The starting design is a nanobody that rests its three CDR loops against strands and neighbouring loops of the GTP-binding protein EngA from Bacilli.

Nanobody: QLQLVESGGGLVQAGGSMRLSCAASRNVEQFEVGWHRQAPGKQRELVAKIILGFAHYADSVKGRFTISRDNTKNTVYLQMNSLKVEDTAVYYCAALDFEEGRTYWGQGTQVTVSS

Target: MSAKERTRLRTLFPYINEASENHKKRVQSSTLNEVVTDAISMNPTPTDKGRRLNVFYATQVAIEPPTFVVFVNDVELMHFSYKRYLENQIRAAFGFEGTPIHIIARKRN

Co-folded model of the target and the binder:
């Protein structure tokens, strides 16, 4: 990993838009979607019965605990292990260490 | 593609209440719909937004304003209580279509709070 890439990873933290402590943080949707896109690039979404989970968009909908909705093609494809993978990626990217966060999958209408 | 029409603005005394409506031309259930305001000489700022029943408010309006929606009428409301002179602004409805990444705006409605 280049020095530029390490610097880019470290600067993701300042983009958190919030006025209080970690469990009360609100992250910008654009930055959240970059994190989710990068996470999927590193570990592709699962397939089940010939169908692949597609994640179309993510947004933070609540605090205490931080809660994120991800819009997907089929909620049954969001397996528990992949949901935890995304939780861990989001937690690491935005500094939610020690904080429970929730991901809710919803089918895109 | 999507039209937003605000209504309900006008003149109100400080301490009073007012309800704004944003009528959408089609279903916006999975859109992020919100209210922004722009006072004279100020930048437009977020007031409140709602998605899937989850609401978020600017600190300046928490406890005084409530955003809600009626999906059967494709309408989003902003209930404004305990109004202050500094709430005077043009209020705009905005709807973010996540699929397209496009934000649609209404034409705005004036709210004037007199002392």

Numbering runs sequentially along each chain, not by an antibody scheme. The binder's CDR2 lays I51, L52 and F54 over a hydrophobic target patch of V61, A62, V69, F71 and I104. Binder Q30 in CDR1 holds the target chain's end, while F98 and E99 in CDR3 reach toward target Y57 and R108. All structures and outcomes here are predictions about the interface, unsupported by experiment.

Q: What does F54V, in CDR2, do?

A: It is predicted to be harmless, with no gain, so the baseline stays. Phenylalanine touches target V61, A62 and I104. Valine, in a different pose, meets V61, F71 and R106, perhaps an even trade.

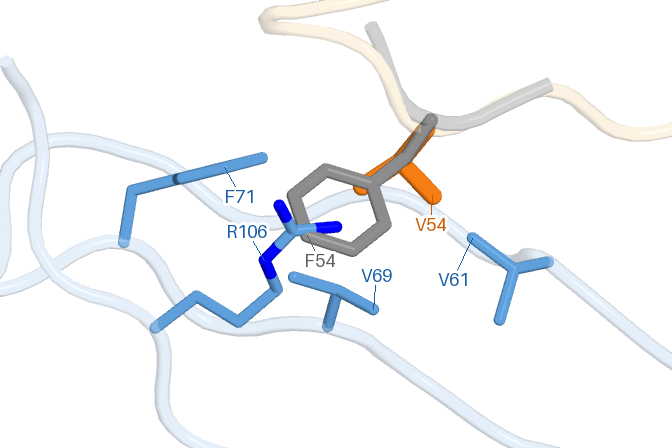
F54V near target V61, V69, F71 and R106, with the old side chain gray and overlaid on the new pose, the new one orange and target residues blue. The close-ups each come from a single predicted structure, whose polar contacts are dashed; the text follows the consensus of the predictions, so the two can differ.

Q: How does F98P, in CDR3, fare?

A: It is predicted to strengthen binding and becomes the baseline. Proline keeps the contacts with target Y57 and T59 but gives up F71. Meanwhile binder F54 gains target T67, and binder E99 gains Y57. The compact, rigid residue may let its neighbours settle closer.

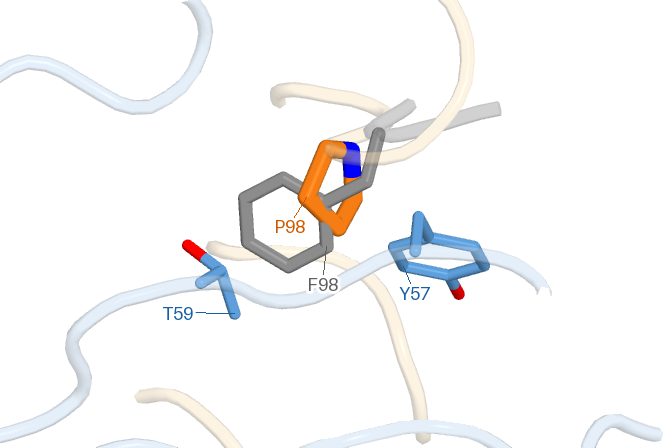
F98P with target Y57 and T59.

Q: And a proline in CDR2, I51P?

A: This is predicted to destabilize the complex greatly. Isoleucine leans on target V61, whereas the variant cannot be placed reliably. Proline lacks a backbone NH and may distort the loop that covers the hydrophobic patch.

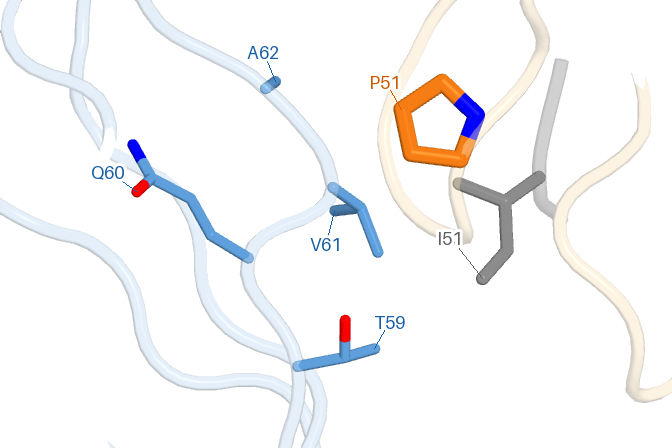
I51P on the earlier pose, with target T59, Q60, V61 and A62.

Q: What happens when K49R and F54G come together in CDR2?

A: The predicted effect is strongly negative, and no dependable pose emerges. In the baseline, binder K49 lies near target R26, also positive, and F54 covers target V61, A62, T67 and I104. Arginine keeps the like charge while glycine removes the ring, but this step cannot apportion the blame.

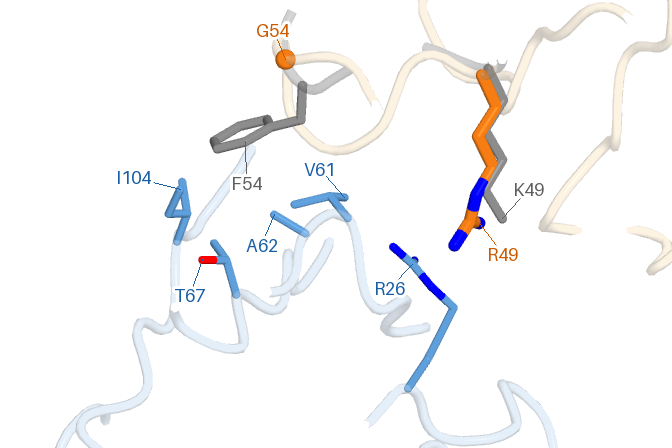
K49R and F54G on the earlier pose, with target R26, V61, A62, T67 and I104.

Q: What about H56D in CDR2 with P98L in CDR3?

A: The pair is predicted to weaken binding and is dropped. Histidine only grazes target R26, and proline sits against Y57 and T59. The variant docks differently, with aspartate hydrogen-bonding to the backbone of target S29 and leucine touching F71. Either change could be responsible.

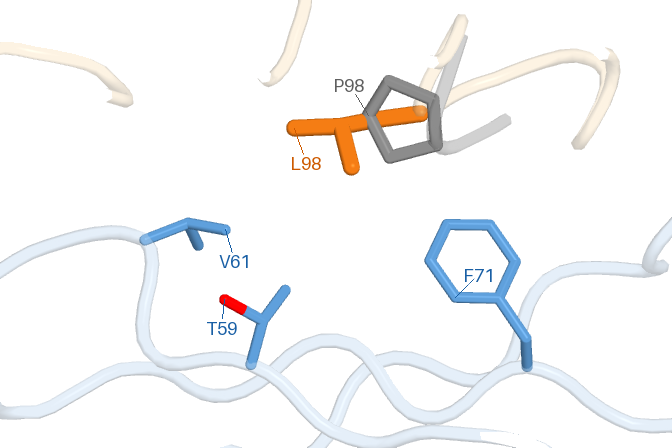
P98L in the new pose, with target T59, V61 and F71.

Q: Suppose H56E is paired with E100Y, in CDR3?

A: Together they are predicted to stabilize the complex, and both enter the baseline. Glutamate turns histidine's glancing contact with target R26 into a salt bridge. Binder position 100 has no lasting target contact before or after. The charge pair is a plausible explanation, though neither change is tested alone.

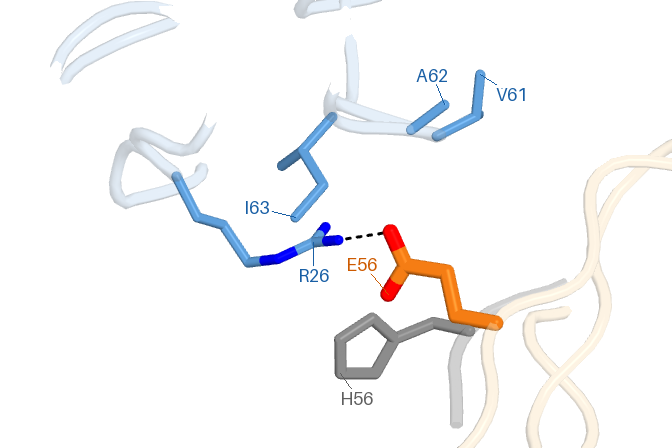
H56E with target R26, V61, A62 and I63.

Q: How does an aromatic ring do in I51F?

A: It is predicted to be very harmful. Isoleucine's contact with target V61 gives way to an uncertain placement of the whole binder. Since proline also fares badly, the position seems to need isoleucine's shape as well as its hydrophobicity.

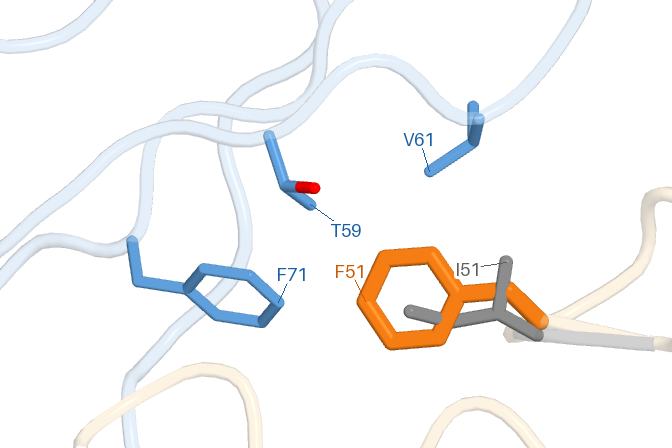
I51F on the earlier pose, with target T59, V61 and F71.

Q: What follows from removing a charge with K49V?

A: Binding is predicted to weaken sharply. Lysine sits near target R26, so valine should relieve a repulsion, yet the variant has no trustworthy pose. The contacts do not explain this.

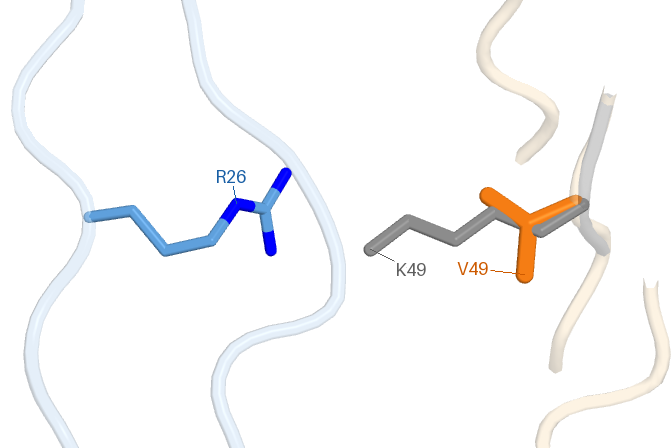
K49V on the earlier pose, with target R26.

Q: Turning to CDR1, what does Q30F do?

A: It is predicted to destabilize the complex severely, leaving the pose unresolved. Glutamine lies against target F71 and N109 and hydrogen-bonds to the backbone of K107 and N109. A phenyl ring cannot make such bonds, which probably matters.

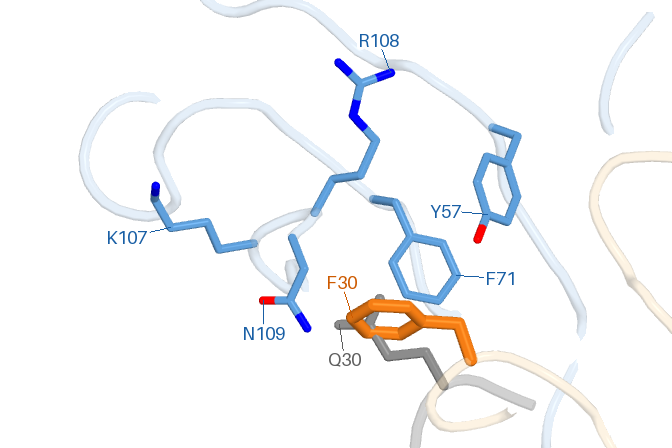
Q30F with target Y57, F71, K107, R108 and N109.

Q: And N27S, in the same loop?

A: The predicted effect is neutral, and the baseline keeps asparagine. Neither side chain holds a consistent contact with the target, so there seems little to lose.

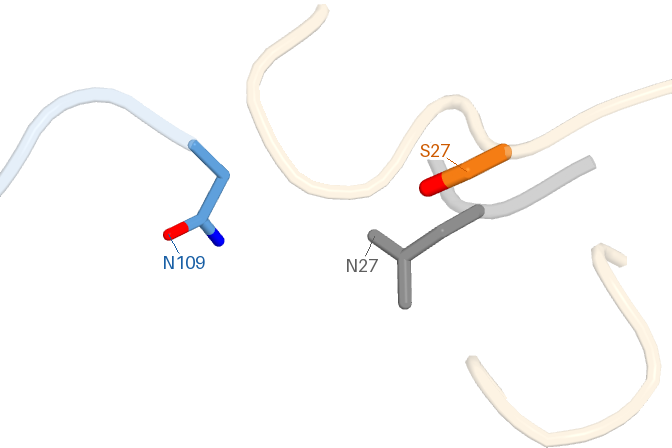
N27S with target N109.

Q: What if that position takes a charge, as in N27D?

A: This is predicted to be harmless too, and is not carried forward. Aspartate brushes target N109, where asparagine has no steady partner, but the touch appears too light to matter.

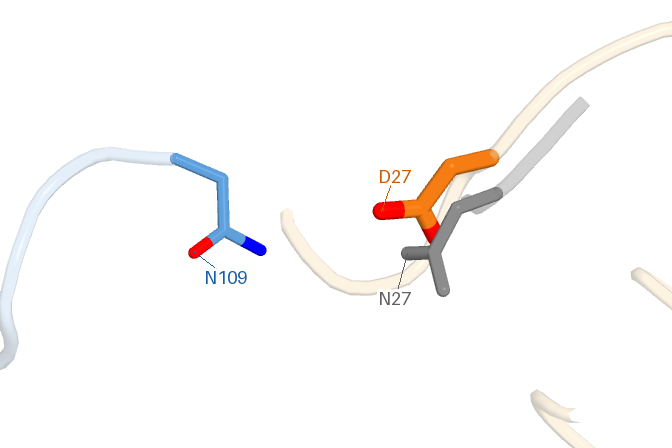
N27D with target N109.

Q: What comes of exchanging one acid for another, E56D?

A: The change is predicted to weaken binding greatly. Glutamate forms the salt bridge with target R26, while the aspartate variant finds no reliable pose. Being one methylene shorter, it may put its charge in the wrong place. Losing the bridge is unlikely to be the whole story, since histidine holds a pose without it.

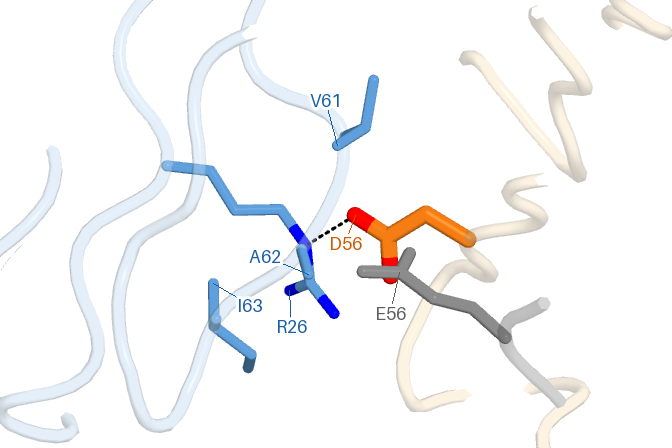
E56D with target R26, V61, A62 and I63.

Q: How does Q30L compare with the baseline?

A: Its predicted effect is strongly negative, with no convincing placement. Leucine is close to glutamine in size but lacks the amide for bonding to the backbone of target K107 and N109. Alongside Q30F, this suggests that nonpolar contact is not enough here.

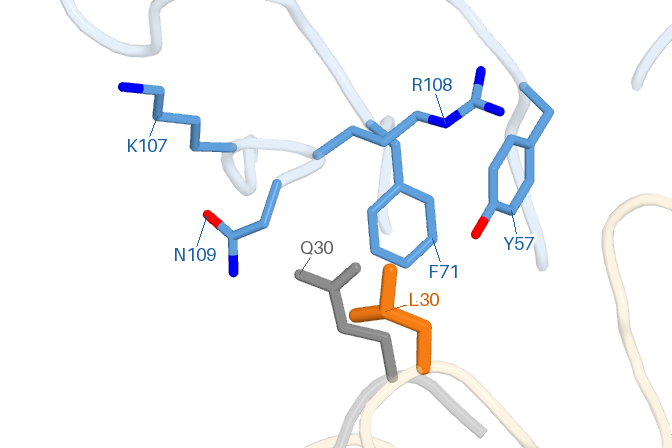
Q30L with target Y57, F71, K107, R108 and N109.

Q: What does G101Q do in CDR3?

A: It is predicted to be helpful and joins the baseline. Glycine has no persistent target contact, whereas glutamine hydrogen-bonds to S29 in a target helix. The long polar side chain seems to add an attachment beyond the strands.

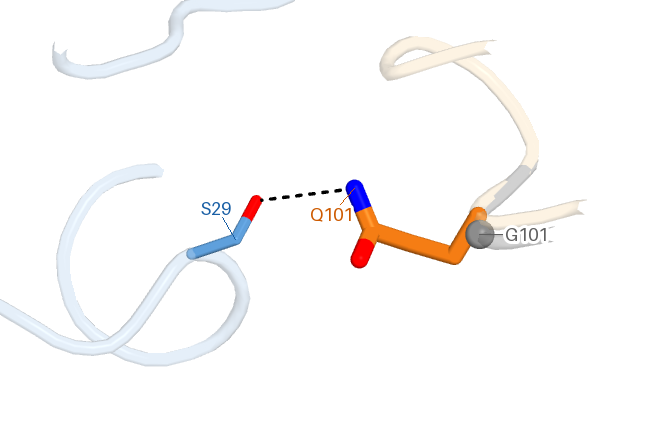
G101Q with target S29.

Q: Suppose two acids become hydrophobic, through E56V and E99L?

A: The pair is predicted to be harmful and is set aside. The salt bridges to target R26 and R108 both go. Valine touches target V61, while leucine loses Y57 and finds no regular partner. As the pose shifts, binder E32 gains hydrogen bonds to target Y57 and T59, but binder Q30 leaves F71, I51 leaves V61, and K49 moves away from R26. The gains apparently fall short of the losses.

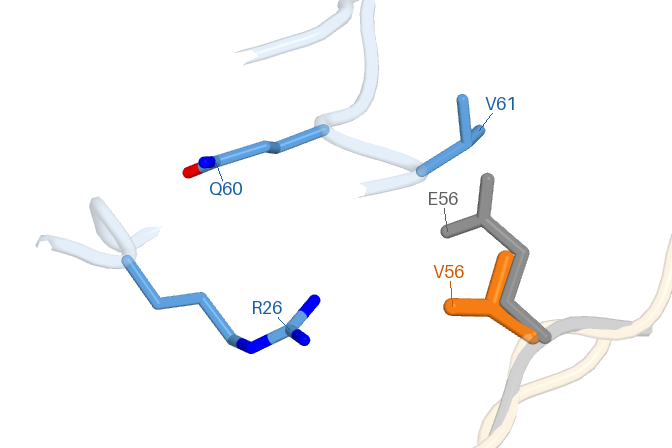
E56V in the new pose, with target R26, Q60 and V61.

Q: What about Q30H together with E56Y?

A: They are predicted to destabilize the complex greatly, and the binder cannot be positioned with confidence. Tyrosine cannot replace the salt bridge to target R26, and histidine may miss glutamine's bonds to the backbone of K107 and N109. Their separate costs are unknown.

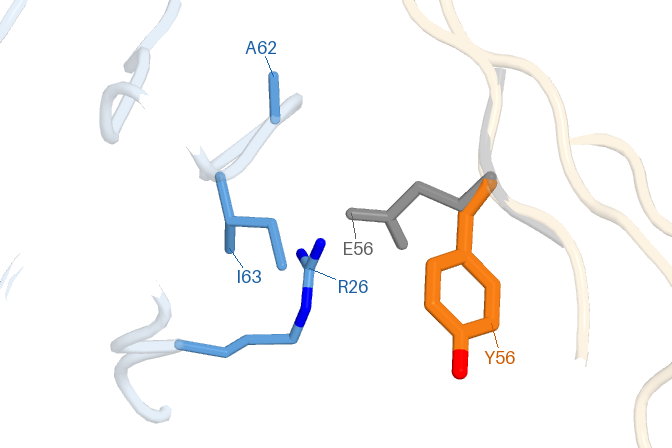
E56Y on the earlier pose, with target R26, A62 and I63.

The best design carries H56E, F98P, E100Y and G101Q. It is predicted to bind far better than the start, with moderate confidence in its modelled interface.

Best design: QLQLVESGGGLVQAGGSMRLSCAASRNVEQFEVGWHRQAPGKQRELVAKIILGFAEYADSVKGRFTISRDNTKNTVYLQMNSLKVEDTAVYYCAALDPEYQRTYWGQGTQVTVSS

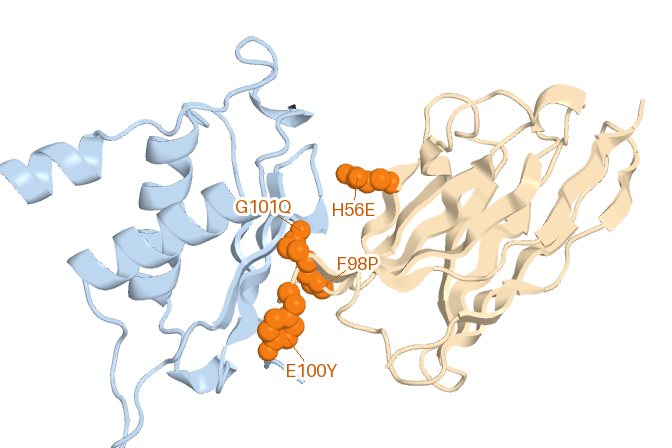
The whole final complex, with the target pale blue, the binder pale orange and side chains that differ from the start as orange spheres.

For this target, the predictions favor a hydrophobic centre with well-placed polar contacts around it. Binder I51, L52 and F54 cover the strands around target V61, V69 and F71, and a compact P98 meets Y57 and T59. Around them, the binder does best with glutamine at 30 for the target's terminal backbone, glutamates at 56 and 99 for R26 and R108, and glutamine at 101 for S29.

The predictions argue against nonpolar replacements at binder position 30, proline or phenylalanine at 51, a shorter acid at 56, and removing both salt bridges. They also favor keeping K49, despite the like charge nearby. Position 27 tolerates serine or aspartate, and 54 accepts valine in the starting design, though with a different pose.